Scientist: The target is an MmcQ/YjbR family DNA-binding protein from Steroidobacter, possibly just one domain of it: MSRKPSADKVRTRVAAIVERLPEAKAVRSGEHLSLEVRQRRFGWFLADHHGDGRLALSCKAPPLLVGQLQQLVPEQFHLPKYVASKGWIGLWLDVPKVDWDQVEICLVEAYRMAAPKTLAAQLSG

The starting binder is a nanobody, numbered sequentially along its chain: EVQLVESGGGLVQAGESLRLSCAASGSISDANPLGWYRQPPGKQREGVAAIVFRDLPLYAESVKGRFAISKANAKNTVYLQMNSLRPEDTAVYYCKVLRGNNSYWGQGTQVTVSS

Modelled complex:
């Protein structure tokens, strides 16, 4: 217990990343966050999902990339139950060595997959 | 169809460096992932390093901090800089490109690290 990061702190950090994206919202749903742009979900922050006691990000990714991410860096990436084959990748957020720059890149790319092209173009800058 | 040709392998002593190159016959700018795998003697092929989402490098734990992946889109080439080589890095190294729904592999280049 004392070694786990606070769910509140991790949730706040995920929300801060998402809310910098054009028109993106991090919508509280119980202990979770639904990560959305214009009614399209591109990710979830999950706390104790189905009683697992974990903190995780689940976000859109190209379906053929998902298994390769998990196989290359299994310490950070996992296959979310039921949805990995549909192009969702899990990132553990309660491990000692969370690479938050990597988390942000994954969130930005998930956002690009869901957002209208005009909004996504603002990131190219 | 994309053809991939690896080069730069060889025999080196532990602690030395090598740079592998993989030349592609077509554009690699939209490949996701674009990377390097290796097959050690008597073992299954394993991932080494990849570039995902155009510019995010990822590394297997065993090579992190010692190897660096990079690419030159204008030359359709991906590189693997391998520093501080160890005998356990001995393997055939393959480059792999995923474009659309198709995976393309090179023929491999041998890297042998002696103590």
């Amino acid at each position: 217990m004392s070694r786990k990061p606070s769910a509140d702190k991790v949730r706040t950090r995920v929300a801060a990343i998402v809310e910098r994206l054009p028109e993106a919202k991090a919508v509280r749903s119980g202990e979770h966050l639904s990560l959305e742009v214009r009614q399209r979900r591109f990710g979830w922050f999950l706390a104790d999902h189905h009683g697992d006691g974990r903190l995780a990000l689940s976000c859109k990714a190209p379906p053929l990339l998902v298994g390769q991410l998990q196989q290359l860096v299994p310490e950070q990436f996992h296959l979310p139950k039921y949805v990995a084959s549909k192009g969702w990748i899990g990132l553990w957020l309660d491990v000692p060595k969370v690479d938050w720059d990597q988390v942000e890149i994954c969130l930005v790319e998930a956002y690009r997959m869901a957002a209208p092209k005009t909004l996504a173009a603002q990131l190219s800058g | 169809e994309v053809q991939l040709v690896e080069s730069g392998g060889g025999l080196v002593q532990a602690g030395e460096s090598l740079r592998l190159s993989c030349a592609a016959s077509g554009s690699i700018s939209d490949a996701n992932p674009l990377g390097w795998y290796r097959q050690p003697p008597g073992k299954q092929r394993e991932g080494v390093a990849a570039i995902v989402f155009r510019d995010l490098p990822l590394y297997a734990e065993s090579v992190k901090g010692r190897f660096a992946i990079s690419k030159a889109n204008a030359k359709n080439t991906v590189y693997l800089q391998m520093n501080s080589l160890r005998p356990e890095d001995t393997a055939v190294y393959y480059c792999k490109v995923l474009r659309g729904n198709n995976s393309y592999w090179g023929q491999g280049t041998q890297v042998t690290v002696s103590s």

Where do they meet?

Colleague: Mainly on the target's helices, which present L64, L65, Q68 and L69, along with Q102, I105, E109 and R112. Loop residues such as P62 and F77 border the site. All the structures and outcomes here are computed predictions, with no experimental check.

The binder's CDR1 residues N32 and P33 lie against target L65. In CDR2, V52, F53, L56 and L58 make largely nonpolar contacts, and R54 forms a salt bridge with target E109. Framework Y37 and CDR3 K96 hydrogen-bond to target Q68, while CDR3 L98 and N101 rest on target L64.

Scientist: Is the F53M+L58Q mutant predicted to bind more weakly than the starting design, or more strongly?

Colleague: Far more weakly, by prediction. Binder F53 lies against target P62, L65 and E109, and binder L58 against target Q102. The mutant cannot be placed reliably, so there are no new contacts to compare. Losing either the ring or the hydrophobic leucine could be responsible.

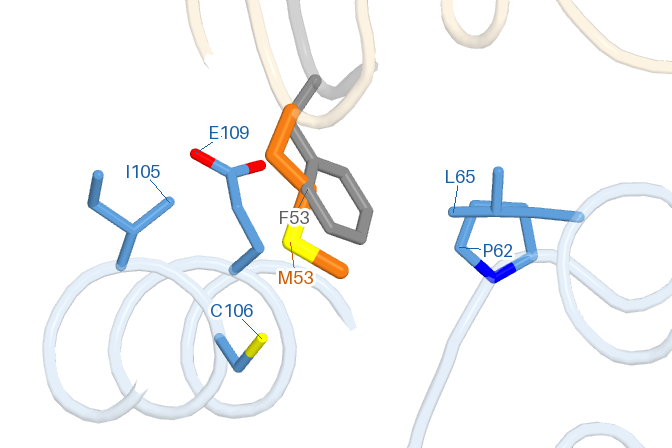
F53M near target P62, L65, I105 and E109, with the old side chain gray, the new one orange and target residues blue. Only one of the repeated predictions is pictured each time, with dashes for its possible hydrogen bonds; the description keeps to bonds found in a majority of the models.

Scientist: What does F53Y alone do to affinity?

Colleague: It raises the predicted affinity. Tyrosine keeps the contacts with target P62, L65 and E109 and also reaches I105. A ring with a polar tip plausibly suits a hydrophobic patch edged by glutamate, although no new hydrogen bond appears. This mutant becomes the working design.

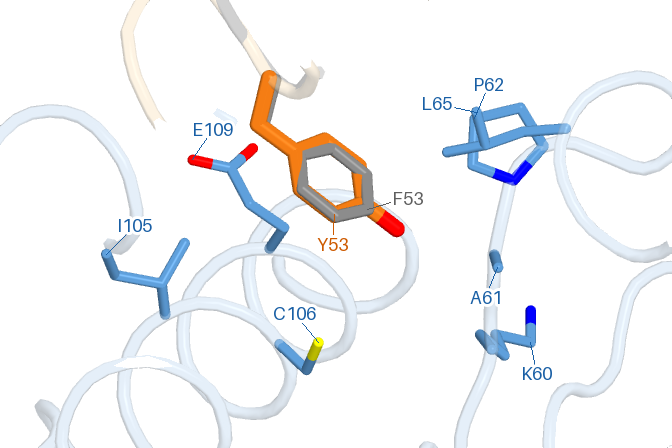
F53Y among target P62, L65, I105 and E109.

Scientist: What happens when N32I is introduced into CDR1?

Colleague: Predicted affinity falls sharply. The asparagine touches target L65, but the isoleucine finds no lasting contact. Binder Y37 loses its hydrogen bond to target Q68, and binder N101 leaves target L64. New contacts elsewhere, including binder K64 pairing with target D99, suggest that the whole nanobody shifts.

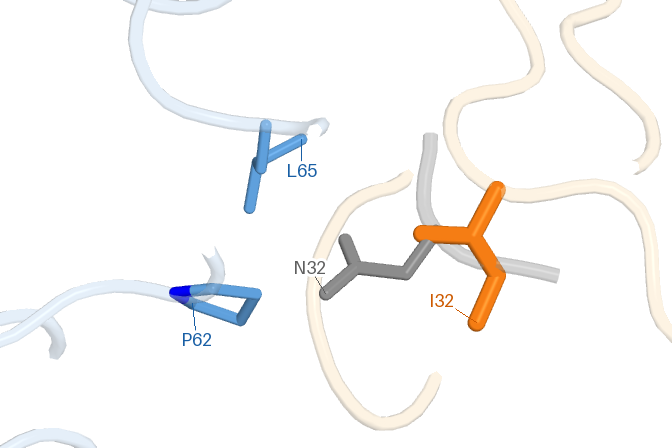
N32I beside target P62 and L65.

Scientist: True or false: N32M strengthens predicted binding.

Colleague: False; predicted binding gets weaker. Methionine trades target L65 for P62, while binder R54 and L58 gain contact with target R112 and L72. Its flexibility may make it less disruptive than isoleucine, but hydrophobicity at binder position 32 does not seem sufficient by itself.

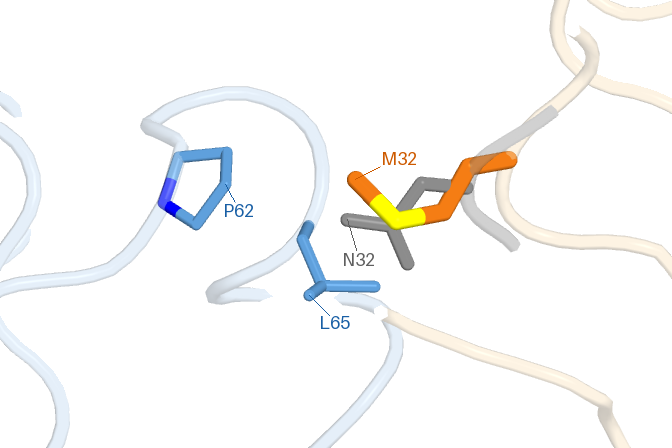
N32M beside target P62 and L65.

Scientist: Is N32I+G100N expected to strengthen binding?

Colleague: No, predicted binding is much weaker. Binder I32 again loses target L65. In CDR3, G100 only grazes target L64, and the asparagine holds no contact at all. Binder V52 also comes off target L69. The mutant resembles N32I alone, so G100N offers no evident rescue.

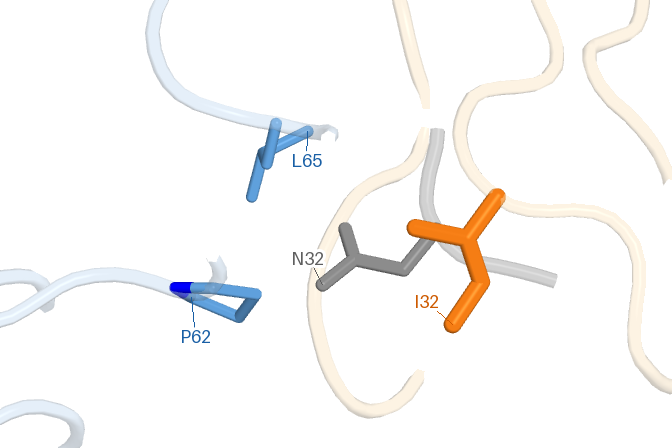
N32I, from the N32I+G100N mutant, near target P62 and L65.

Scientist: Is N32I+L98I likely to make the binder stickier?

Colleague: No, it is predicted to be far less sticky. Binder I32 just brushes target L65. In CDR3, residue 98 moves from target L64 to Q68, and N101 loses L64 too. Binder K64 pairs with target D99, as in both earlier N32I mutants, hinting at the same unfavorable shift. The working design still carries only F53Y.

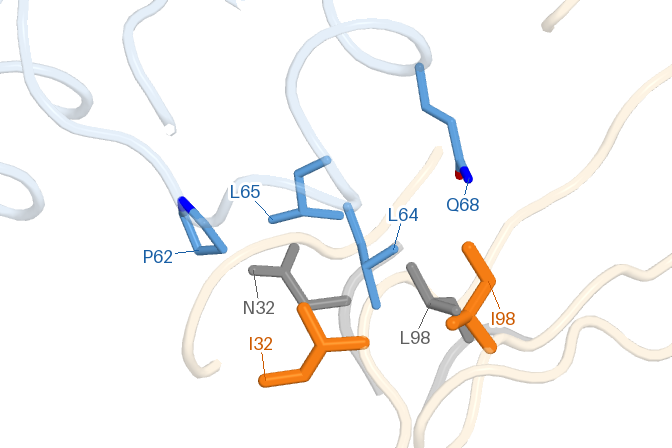
N32I and L98I with target P62, L64, L65 and Q68.

Scientist: Is Y53Q+L56V predicted to bind more weakly than the working design, or more strongly?

Colleague: Much more weakly, according to the prediction. Glutamine still meets target P62, L65 and E109 but gives up I105, which valine touches just as leucine does. Binder N32 and V52 lose target L65 and L69. Both substitutions remove hydrophobic surface from CDR2, which may loosen the fit, though their effects cannot be separated.

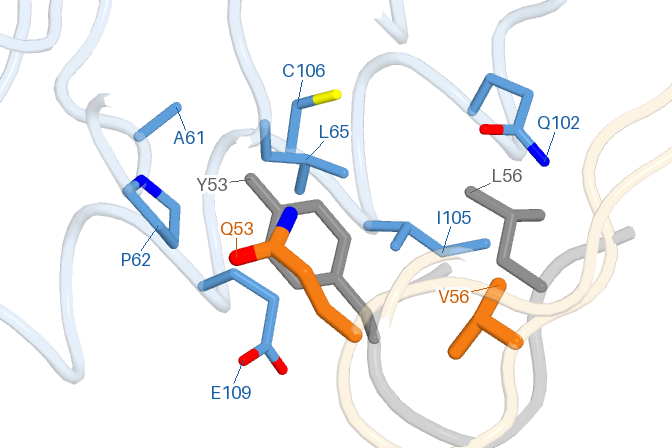
Y53Q and L56V with target P62, L65, Q102, I105 and E109.

Scientist: What does Y53F+L58D do to affinity?

Colleague: It greatly reduces the predicted affinity, and no dependable binding position emerges. In the working design, binder Y53 spans target P62, L65, I105 and E109, and binder L58 nestles against target F77 and Q102. The starting design docks with phenylalanine at 53, so I suspect the aspartate more: burying a charge beside target F77 would be costly.

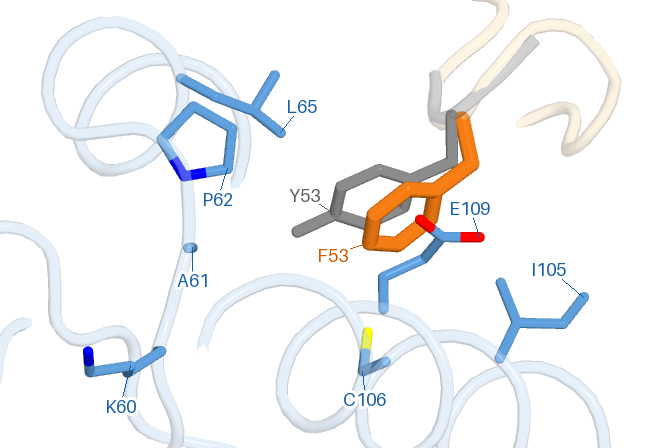
Y53F near target P62, L65, I105 and E109, with the mutant laid onto the earlier design's pose.

Scientist: What happens with N32I+P33L?

Colleague: Predicted affinity rises. Binder I32 now reaches both P62 and L65 of the target, and L33 keeps the proline's contacts with target L65 and Q68, although binder N101 leaves target L64. Since N32I alone fares so poorly, adding P33L makes the difference. Removing the rigid proline may let CDR1 seat both hydrophobic side chains. P33L is not tested alone, and both substitutions join the working design.

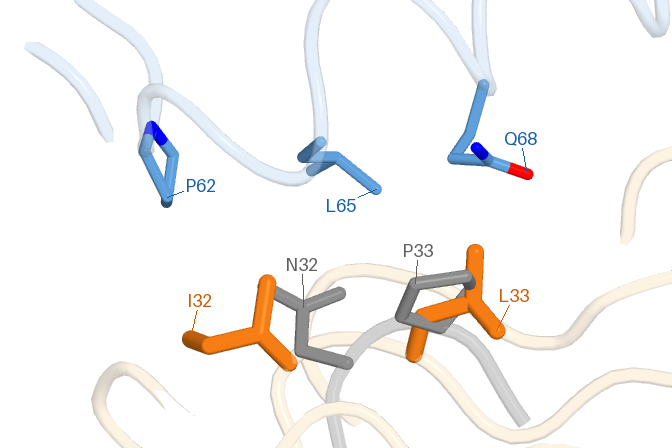
N32I and P33L with target P62, L65 and Q68.

Scientist: True or false: I32V strengthens predicted binding.

Colleague: False; predicted binding is essentially unchanged. The shorter valine keeps target P62 and lets go of L65, so that contact seems dispensable, perhaps because binder L33 also covers L65. The working design retains isoleucine.

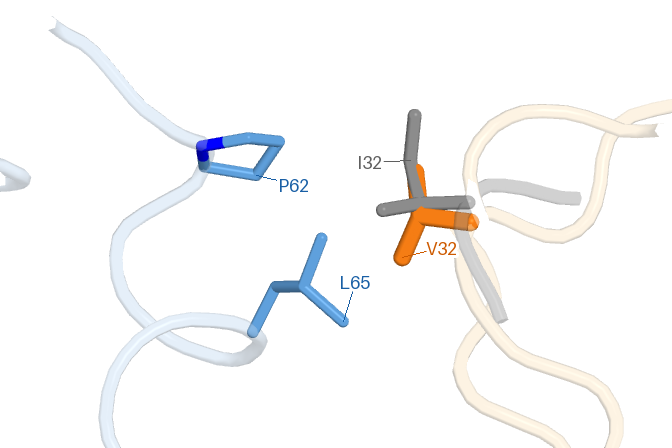
I32V beside target P62 and L65.

Scientist: Is R54K expected to strengthen binding?

Colleague: No, predicted binding stays about the same. The arginine pairs with target E109 but also sits near the positive target R112. Lysine engages neither, so losing an attraction and a repulsion together may roughly cancel. Arginine stays.

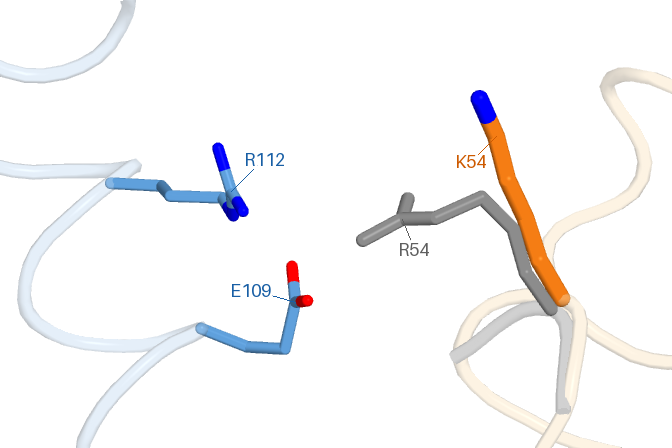
R54K near target E109 and R112.

Scientist: Is R54G+L58N likely to make the binder stickier?

Colleague: No, it is predicted to be less sticky. Glycine gives up the salt bridge to target E109. Asparagine touches target V73 and hydrogen-bonds to Q102, but loses the leucine's contact with F77. R54K suggests that the bridge is expendable, which points toward L58N, though glycine could also make CDR2 too flexible.

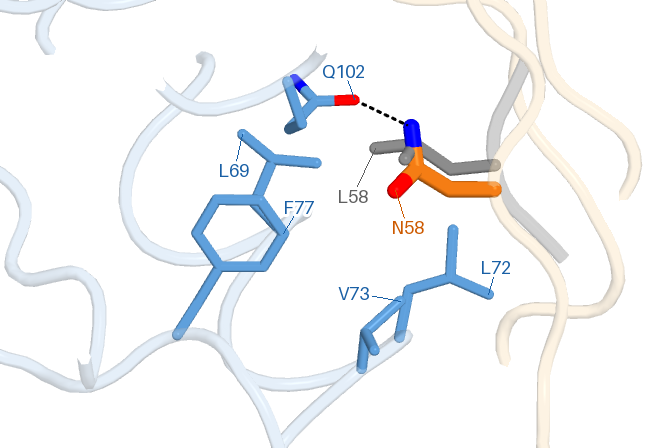
L58N among target L69, L72, V73, F77 and Q102.

Scientist: Is D55R+S103E predicted to bind more weakly or more strongly?

Colleague: More strongly, by prediction. Binder D55 has no lasting target contact, whereas R55 lies along target I105 and takes over the salt bridge to E109 from binder R54. Arginine suits a hydrophobic residue next to an acid, even with target R112 nearby. Binder I32 slips off target L65. In CDR3, neither serine nor glutamate at 103 holds a contact, so D55R is the likelier cause, though it is not isolated. Both enter the working design.

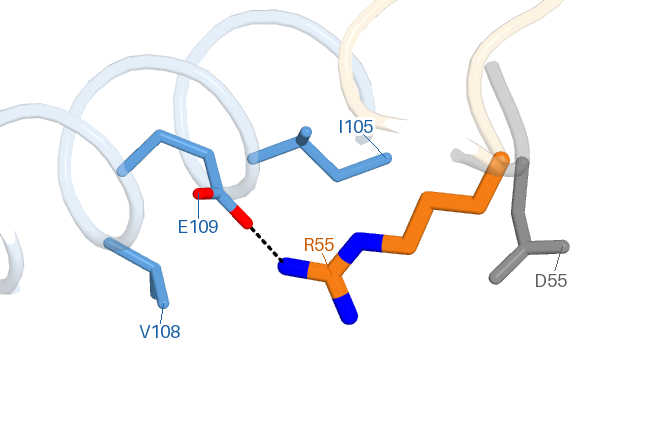
D55R with target I105, V108 and E109.

Scientist: What does R55M+L56I do to affinity?

Colleague: It reduces the predicted affinity. Methionine keeps target I105 and adds Q102, but cannot form the bridge to E109. Isoleucine abandons the leucine's contacts with target Q102 and I105 and only skims D99. Binder Y53 and L58 also lose target P62 and F77. Either the missing charge or the altered branching might unsettle CDR2, and small gains around target L65 and Q68 apparently do not compensate.

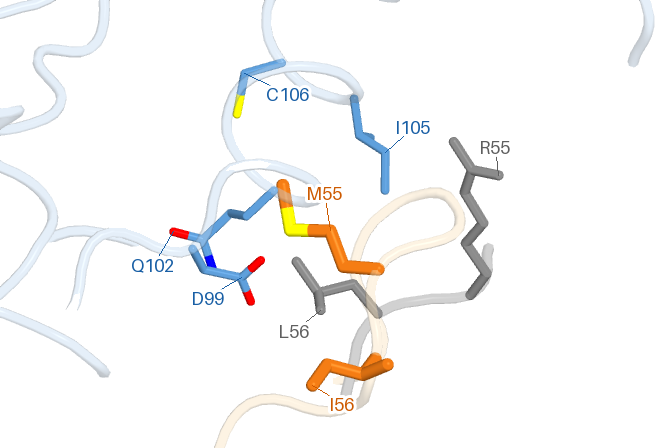
R55M and L56I with target D99, Q102 and I105, with the old binder laid onto the new pose.

Scientist: What happens with L33R+Y53F?

Colleague: Predicted affinity falls steeply. Binder R33 keeps target L65 and Q68 and adds a hydrogen bond to Q68, as does binder E103. Binder R54 regains its bridge to target E109. Phenylalanine retains target L65, I105, C106 and E109 but loses P62. Those contacts alone hardly explain such a drop. A charge against target L65 may be costly, and Y53F undoes an earlier gain.

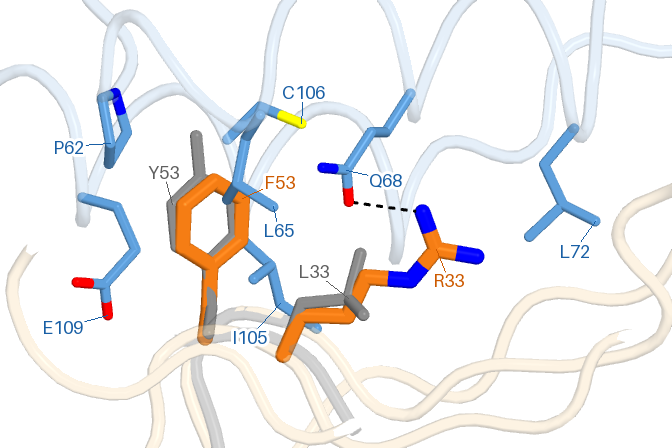
L33R and Y53F with target P62, L65, Q68, I105 and E109.

Scientist: True or false: V52L+L58M strengthens predicted binding.

Colleague: False; predicted binding gets weaker. Leucine at 52 meets the same target L65 and L69 as valine. Methionine keeps target F77 and Q102 and adds L69 and L72. The contacts do not account for the decline, though two longer side chains might crowd each other around target L69.

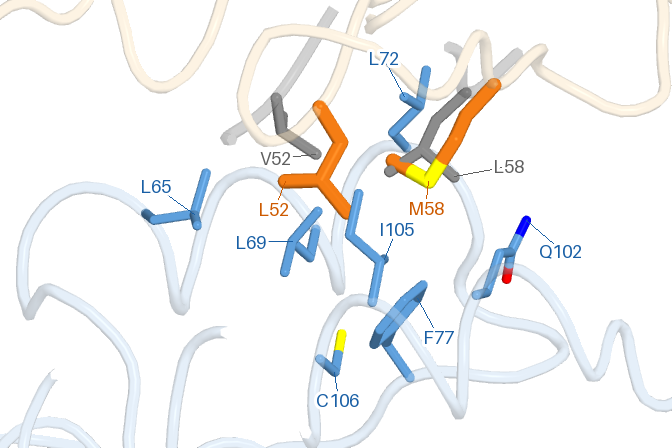
V52L and L58M with target L65, L69, L72, F77 and Q102.

Scientist: Which design comes out best overall?

Colleague: The one carrying N32I+P33L+F53Y+D55R+S103E. It is predicted to bind far better than the start, with a confidently modelled interface: EVQLVESGGGLVQAGESLRLSCAASGSISDAILLGWYRQPPGKQREGVAAIVYRRLPLYAESVKGRFAISKANAKNTVYLQMNSLRPEDTAVYYCKVLRGNNEYWGQGTQVTVSS

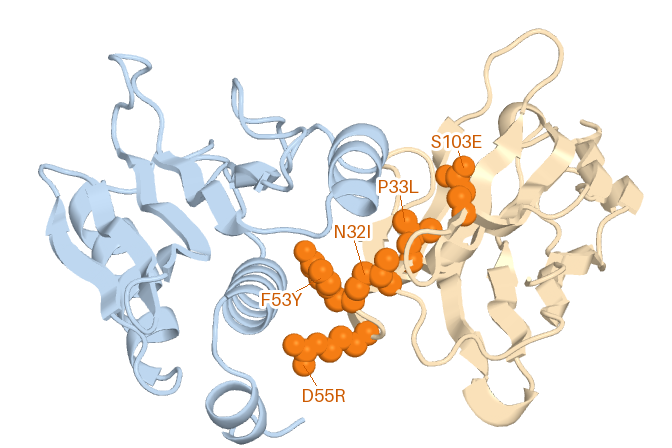
The whole final complex, with the target pale blue, the binder pale orange and the side chains that differ from the start as orange spheres.

Scientist: So what does this target want from a binder?

Colleague: The predictions favor hydrophobic coverage of target P62, L65, L69 and I105, with polar partners for Q68 and E109. In CDR2, that means tyrosine at 53, reaching from target P62 to I105, and arginine at 55, pairing with target E109. Binder V52, L56 and L58 are best kept, although their replacements are only tested in pairs. Position 54 accepts arginine or lysine.

In CDR1, the predictions favor leucine at 33 together with isoleucine or valine at 32. Binder Y37 and K96 supply hydrogen bonds to target Q68, and binder L98 covers target L64, though none is varied alone.

They argue against isoleucine or methionine at binder position 32 while P33 remains. Less conclusively, they disfavor arginine at 33, losing the ring at 53, and polar or charged residues at 58. Extra contacts or hydrogen bonds do not by themselves mean stronger predicted binding.